Side-chain edits in a nanobody directed at a bacterial thioesterase domain-containing protein

The site on this bacterial thioesterase domain-containing protein posed a problem of mixed chemistry. Aliphatic and aromatic side chains on helices lay among polar groups and charged loops, so a binder had to cover nonpolar surface without stranding hydrogen-bonding partners. All structures and outcomes described here are predictions from a structural model and remain unverified by experiment.

Target sequence: MTRHDATRINAPRPPPRRIWKQPSDLHTIAILAQGTLGEHLGIRFTEIGPDFLRASMPVDVRTRQPFGRLHGGASCALTEEIASMASWLCLSDPDQEAAVGIQISANHLRGKESGEVTATARPLHLGRSTHVWDVQIEDENQRPLCVARLTLAIIRQASVADTLSDIRPPP

Starting nanobody (VHH) sequence: QVQLVESGGGLVQPGGRLRLSCAASGFKNSINAMQWYRQSPGTERELVAAITIKDGKTDYGDSVKGRFTISRDNAKTTVYLEMNSLKPEDTATYYCSALQKPKYYWGRGTQVTVSS

Predicted structure:
């Protein structure tokens, strides 16, 4: 019978590997988010770690439900936004691949009437055909407001941009 | 055929200055932003400066704020990086990039060496 491994409980963990394959800076992903639902709701990306992405969203007239609390649908939109951006950053060939959300689940645990919420997306699975993200939405005191999961399908598509780039109008 | 061509790299003493240029050609639609990134061996590529082409808004990496300036020409096809007060830590290959949402395009890079 093998010895109990109690002496190995606190072995050092290796540092997290960087999961991003696309340039990962806050300026660029803010530009990618321009003219979208996320911009309209006031979603801002705030931090990129080696294996997580973080964003904030205000709790105000843009995101409240009729009784003055954060709308559960707004939390779902935040989940979709952060996980979709994180999946895009993980694509090796975004010209020929797209990450398309196919399932979202969310448990709304606590209401909030004002201030900001913070979402953190961490990978559960980064496969060739499927990405799954865990998304935790918290208040300013790091209390859970929503725990969510987004599944994305990774689909291959022909590059329309390269075709149009080869067509040059005369001067 | 989209091209980004960097120029202006070289060897310079600490405290010196350089001006990098990046000429964009072959883009059929508007470019959303252009950027300068840099990379030293054994490190990750880091943002140096960015400019949104439509409105001219700029952003800078923390280590270069106040020393580097990104700008563009009137035709919005060339961006520049004015590098002042250069330090040995600025030694890297400097890459121009263009974002035409959602795709990045990259130049081949130009070497900047600040030797003491």
């Amino acid at each position: 019978m093998t010895r109990h491994d109690a002496t190995r409980i606190n072995a050092p963990r290796p540092p997290p590997r960087r999961i991003w394959k696309q340039p990962s800076d806050l300026h660029t992903i803010a530009i990618l988010a321009q003219g979208t639902l996320g911009e309209h709701l006031g979603i801002r990306f705030t931090e990129i770690g080696p294996d997580f992405l973080r964003a904030s969203m205000p709790v105000d007239v843009r995101t409240r439900q009729p009784f003055g609390r954060l709308h559960g649908g707004a939390s779902c939109a935040l989940t979709e936004e952060i996980a979709s951006m994180a999946s895009w950053l993980c694509l090796s060939d975004p010209d020929q691949e797209a990450a398309v959300g196919i399932q979202i689940s969310a448990n709304h645990l606590r209401g909030k009437e004002s201030g900001e919420v913070t979402a953190t997306a961490r990978p559960l699975h980064l496969g060739r055909s499927t990405h799954v993200w865990d998304v935790q939405i918290e208040d300013e005191n790091q209390r859970p407001l929503c725990v969510a999961r987004l599944t994305l399908a990774i689909i291959r598509q022909a590059s329309v941009a390269d075709t149009l780039s080869d067509i040059r109008p005369p001067p | 055929q989209v091209q980004l061509v960097e120029s202006g790299g070289g060897l310079v003493q600490p405290g010196g200055r350089l001006r990098l240029s990046c000429a964009a050609s072959g883009f059929k639609n508007s470019i959303n932003a252009m950027q300068w990134y840099r990379q030293s061996p054994g490190t990750e590529r880091e943002l140096v400066a960015a400019i949104t082409i439509k409105d001219g808004k700029t952003d800078y990496g923390d280590s270069v704020k106040g020393r580097f300036t990104i700008s563009r020409d009137n035709a919005k096809t060339t961006v520049y990086l004015e590098m002042n007060s250069l330090k040995p830590e600025d030694t890297a290959t400097y890459y121009c990039s263009a974002l035409q949402k959602p795709k990045y395009y990259w130049g081949r890079g130009t070497q900047v060496t600040v030797s003491s």

Residues were numbered sequentially along each chain, not by an antibody scheme. All edits were in the binder, and each design was compared with the parent, the best sequence up to that point.

In the starting model, binder framework residue Tyr37 hydrogen-bonded to target Asp25 and Thr28 and, like binder Trp106, rested on target Pro23. Binder Glu44 formed a salt bridge with target Arg18. Among the binding loops, CDR2 lay against target His27, while CDR3 reached target Ile31, Leu32, Trp88 and Asp95.

Design 1. With D59N/L99R/P102E, the target was predicted to be held far more weakly. In the parent, Asp59 of CDR2 met target His27, Leu99 of CDR3 covered target Ile31 and Leu32, and Pro102 grazed target Leu32 and Trp88. The variant could not be placed reliably. Bringing charges to this nonpolar patch may have been costly, although no edit was isolated. The starting sequence remained the parent.

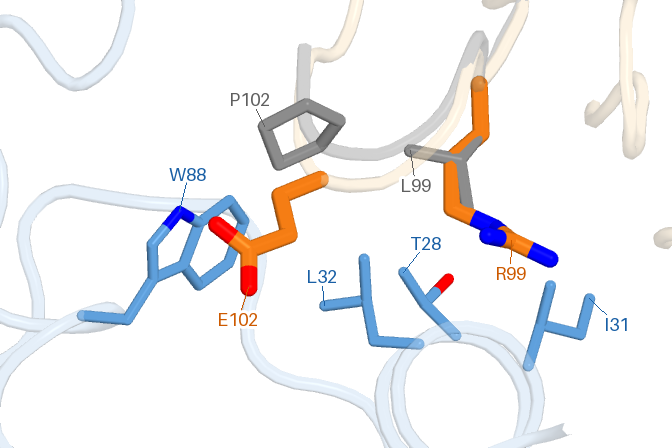
L99R and P102E laid onto the parent's pose near target Thr28, Ile31, Leu32 and Trp88, with old side chains gray, new ones orange and target residues blue. Here and below, any dashes link polar atoms that lie close in one sampled model; the text goes by what most predictions agree on, which may be fewer bonds.

Design 2. The predicted affinity conferred by K28T/P102A trailed that of the parent. Binder position 28, in CDR1, made no lasting contact as either residue. Ala102 settled against target Trp88, but the binder shifted and its Lys101 lost a hydrogen bond to the backbone of target Gln34. That loss may have contributed. Neither edit was kept.

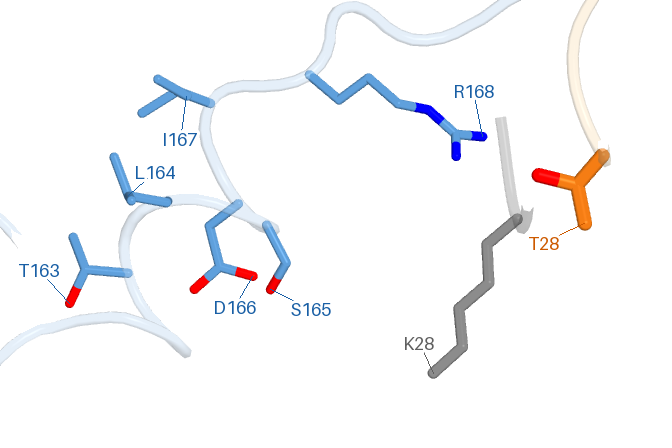
K28T, shown with target residues Thr163 through Arg168.

Design 3. Introducing A33N/Y104H lowered predicted binding. Ala33 of CDR1 had only brushed target Ile31, whereas Tyr104 of CDR3 had lain against target Pro23, Thr28 and Trp88 and hydrogen-bonded to Thr28. No dependable pose emerged. A polar amide beside isoleucine or a smaller ring at 104 could have been responsible, and both were discarded.

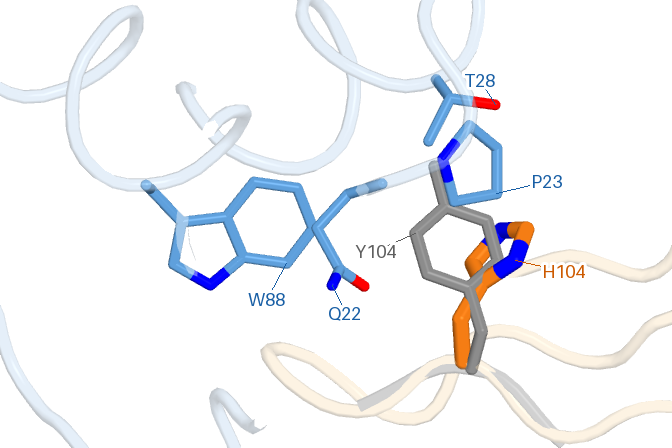
Y104H laid onto the parent's pose, with target Gln22, Pro23, Thr28 and Trp88.

Design 4. The N32V/A33S/D59N variant was predicted to bind the target less well. Binder positions 32 and 33 still skimmed target Ile31, and Asn59 met target His27 as aspartate had. These contacts did not explain the decline. The parent was retained.

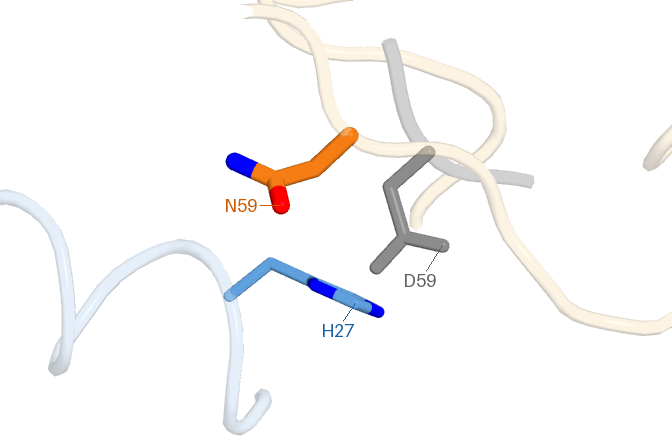
D59N beside target His27.

Design 5. In predicted binding, the Y104V variant was essentially unchanged. Valine gave up the tyrosine's packing and its hydrogen bond to target Thr28, making no persistent contact as the binder shifted. The tyrosine therefore seemed to contribute less than its contacts suggested, or the shift compensated. The edit was not carried forward.

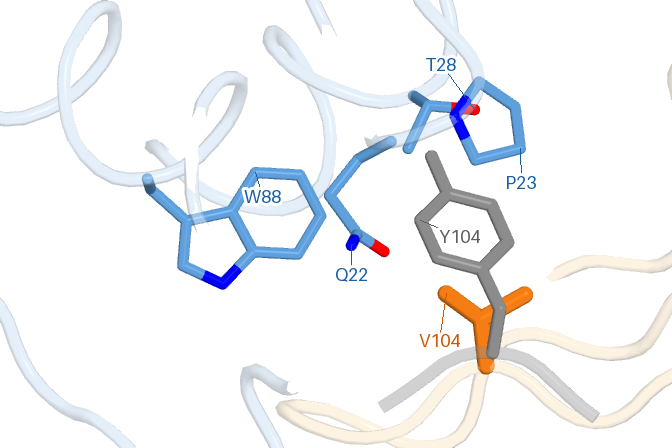
Y104V, with target Gln22, Pro23, Thr28 and Trp88.

Design 6. With Y104W, the target was expected to be held about as tightly. In a shifted pose, the indole kept contact with target Thr28 and Trp88, exchanged Pro23 for Leu32, and lacked the hydrogen bond. Taken with valine, this suggested that nonpolar bulk at 104 mattered little. Tyrosine stayed.

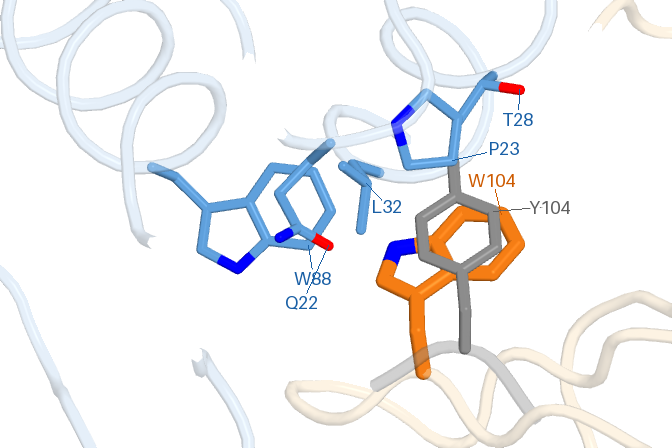
Y104W, with target Gln22, Pro23, Thr28, Leu32 and Trp88.

Design 7. The modelled affinity conferred by K28T/G56D/K101G fell short of the parent's. Binder Lys28 and Gly56 had no regular target partners, but Lys101 of CDR3 had leaned on target Leu32 and hydrogen-bonded to the backbone of Leu32 and Gln34. The variant's pose was uncertain. Glycine removed that side chain and may have loosened the loop, though its share could not be separated. The edits were dropped.

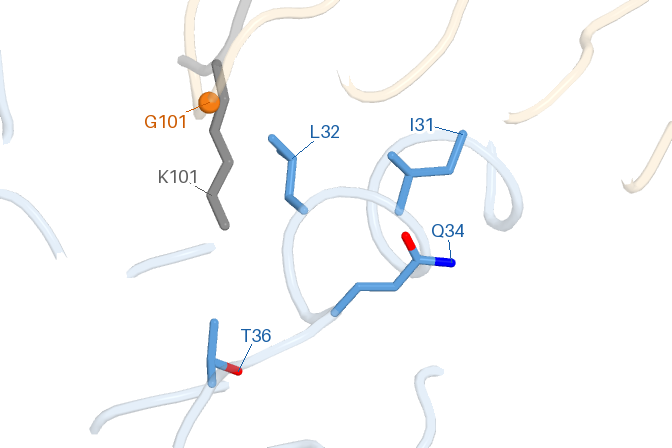
K101G, with target Ile31, Leu32, Gln34 and Thr36.

Design 8. Introducing D59Y raised predicted binding. Aspartate had touched only target His27; with the pose adjusted, tyrosine reached both His27 and Ile31. A broad aromatic ring plausibly covered the imidazole and the neighbouring aliphatic surface better than a short carboxylate did. This design became the parent.

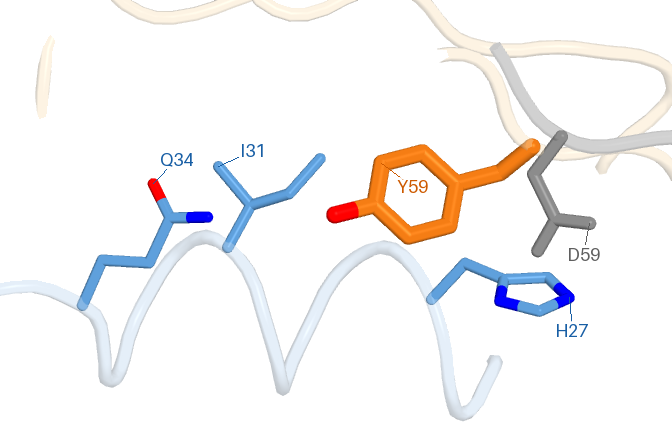
D59Y, with target His27, Ile31 and Gln34.

Design 9. The A33W/T52Y/Y104T variant was predicted to bind far worse. In the parent, binder Ala33 and Thr52 both sat against target Ile31, and Tyr104 against target Pro23, Thr28 and Trp88. No credible pose was obtained. Since similarly sized valine had been tolerated at 104, crowding of Ile31 by the new rings was the likelier, though unproven, cause. The parent stood.

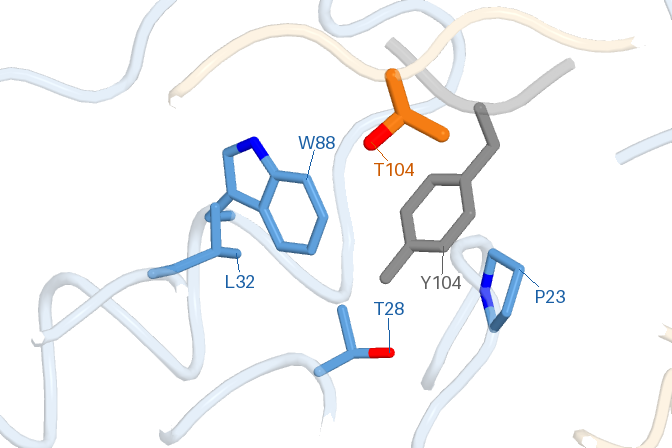
Y104T, with target Pro23, Thr28, Leu32 and Trp88.

Design 10. In predicted binding, the Y59L variant was severely impaired. Tyrosine had spanned target His27 and Ile31, whereas the leucine variant had no well-defined pose. Hydrophobicity alone was apparently insufficient, and the ring's flat shape or reach probably mattered. Tyr59 was retained.

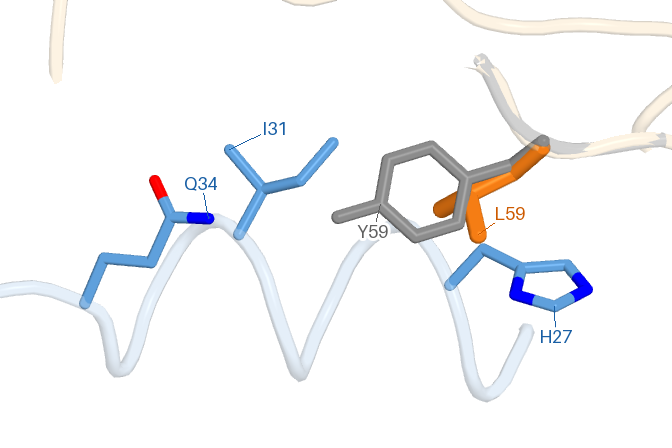
Y59L laid onto the parent's pose, with target His27, Ile31 and Gln34.

Design 11. With T52Q/Y104R, the target was predicted to be held far more tightly. Gln52 of CDR2 preserved threonine's contact with target Ile31 and added a hydrogen bond to target Gln34. Arg104 left target Pro23, stayed against Trp88, and hydrogen-bonded to Gln22 and Thr28. As the binder moved, its Gln35 gained a hydrogen bond to target Thr28, its Arg45 met target Pro23, and its Leu99 met target Thr28. Binder Tyr59 lost target Ile31, and binder Lys101 lost its bond to the target Leu32 backbone. Long side chains with polar tips seemed to suit this mixed surface, but neither edit could be credited alone. Both passed into the new parent.

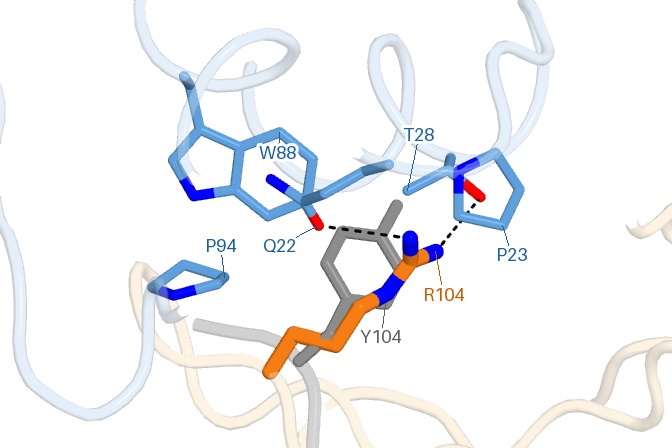
Y104R, with the old binder laid onto the new pose, near target Gln22, Pro23, Thr28, Trp88 and Pro94.

Design 12. The computed affinity conferred by G26D/Y59K lay far below the parent's. Gly26 of CDR1 had no stable target contact, while Tyr59 had rested on target His27. The model could not settle on a pose. Replacing the ring with a flexible cation was a plausible cause, although an effect of Asp26 on CDR1 was not excluded. Neither edit was adopted.

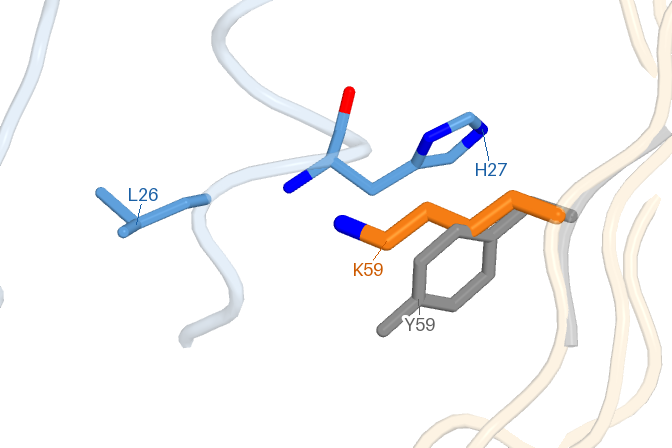
Y59K laid onto the parent's pose, with target Leu26 and His27.

Design 13. Introducing K103R left predicted binding about level. Lysine at this CDR3 position had contacted target Asp95; arginine did likewise and, in a shifted pose, also touched target Gln157. The charge was conserved, and the added contact brought no evident benefit. The parent was unchanged.

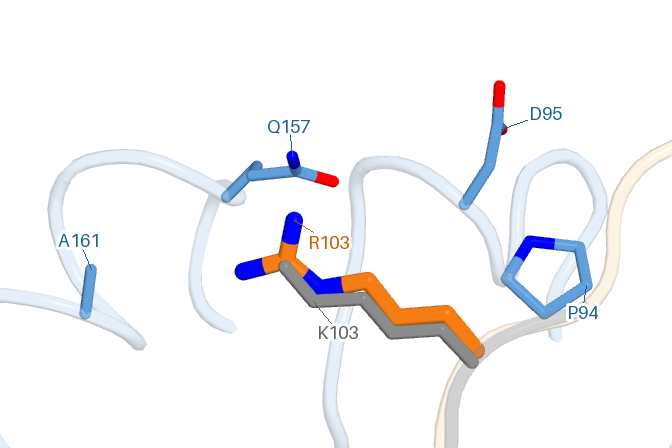
K103R, with target Pro94, Asp95, Gln157 and Ala161.

Design 14. The Q35N/Y59Q/P102I variant was expected to bind much more poorly. The shorter Asn35 lost the hydrogen bond to target Thr28. Gln59 touched and hydrogen-bonded to target His27, and Ile102 kept proline's backbone hydrogen bond to target Trp88. Binder Ala50 gained contact with target His27, but binder Arg45, Leu47 and Leu99 lost target Pro23, His27 and Thr28, respectively. The new bond at 59 apparently could not offset this wider loosening, and the edits were set aside.

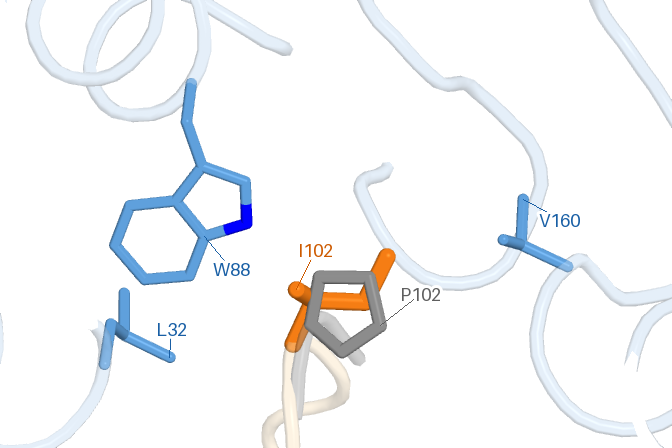
P102I, with target Leu32, Trp88 and Val160.

Design 15. In predicted binding, the Y59H/P102A/K103R variant was improved. His59 kept a ring against target His27, and Ala102 preserved the backbone hydrogen bond to target Trp88. Arg103 went beyond lysine's simple contact, hydrogen-bonding to target Gln157 and the Asp95 backbone. In the shifted pose, binder Arg104 gained packing on target Pro94 and backbone-to-backbone hydrogen bonds with Pro94 and Asp95. Binder Lys101 lost its contact with target Leu32 and its bonds to the Ile31 and Gln34 backbone. K103R alone had been neutral, and P102A had featured in a weaker design, so context probably mattered; removing proline may have let CDR3 align with the target loop. All three edits were kept.

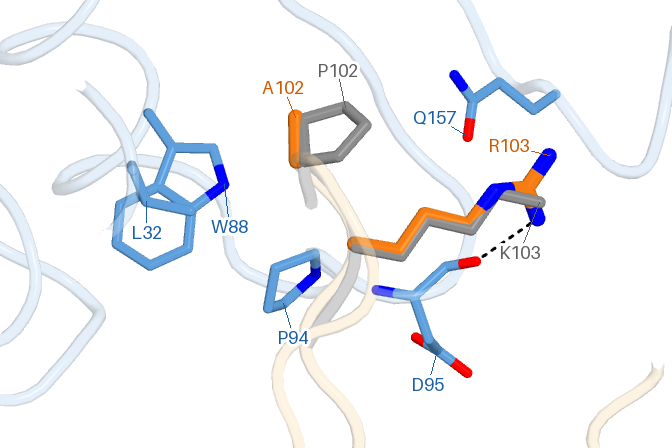
K103R and P102A, with target Leu32, Trp88, Pro94, Asp95 and Gln157.

Design 15 was the best overall. It differed from the start by T52Q/D59H/P102A/K103R/Y104R, had a confidently modelled interface, and was predicted to bind far better than the starting nanobody.

Final sequence: QVQLVESGGGLVQPGGRLRLSCAASGFKNSINAMQWYRQSPGTERELVAAIQIKDGKTHYGDSVKGRFTISRDNAKTTVYLEMNSLKPEDTATYYCSALQKARRYWGRGTQVTVSS

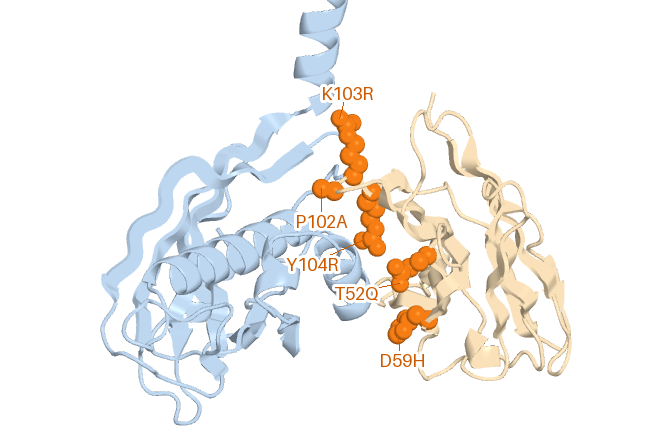
The final complex, with the target pale blue, the binder pale orange and side chains that differ from the start as orange spheres.

The predictions favored an aromatic ring, tyrosine or histidine, at binder position 59 against target His27. They favored long polar side chains nearby: Gln52 reaching target Gln34, together with Arg104 engaging target Gln22, Thr28 and Trp88. Ala102 and Arg103 were favored in combination with His59, with CDR3 hydrogen-bonded to the backbone of target Pro94 and Asp95. The best model also retained binder Ala33 and Leu99 on target Ile31, binder Gln35 and Tyr37 bonded to target Thr28, and the framework contacts with target Arg18, Pro23 and Asp25, though none was tested singly. The predictions disfavored leucine at 59 and, on the weaker evidence of combined edits, other nonaromatic replacements there, large rings at 33 and 52, charges at 99 and 102, and a shorter side chain at 35.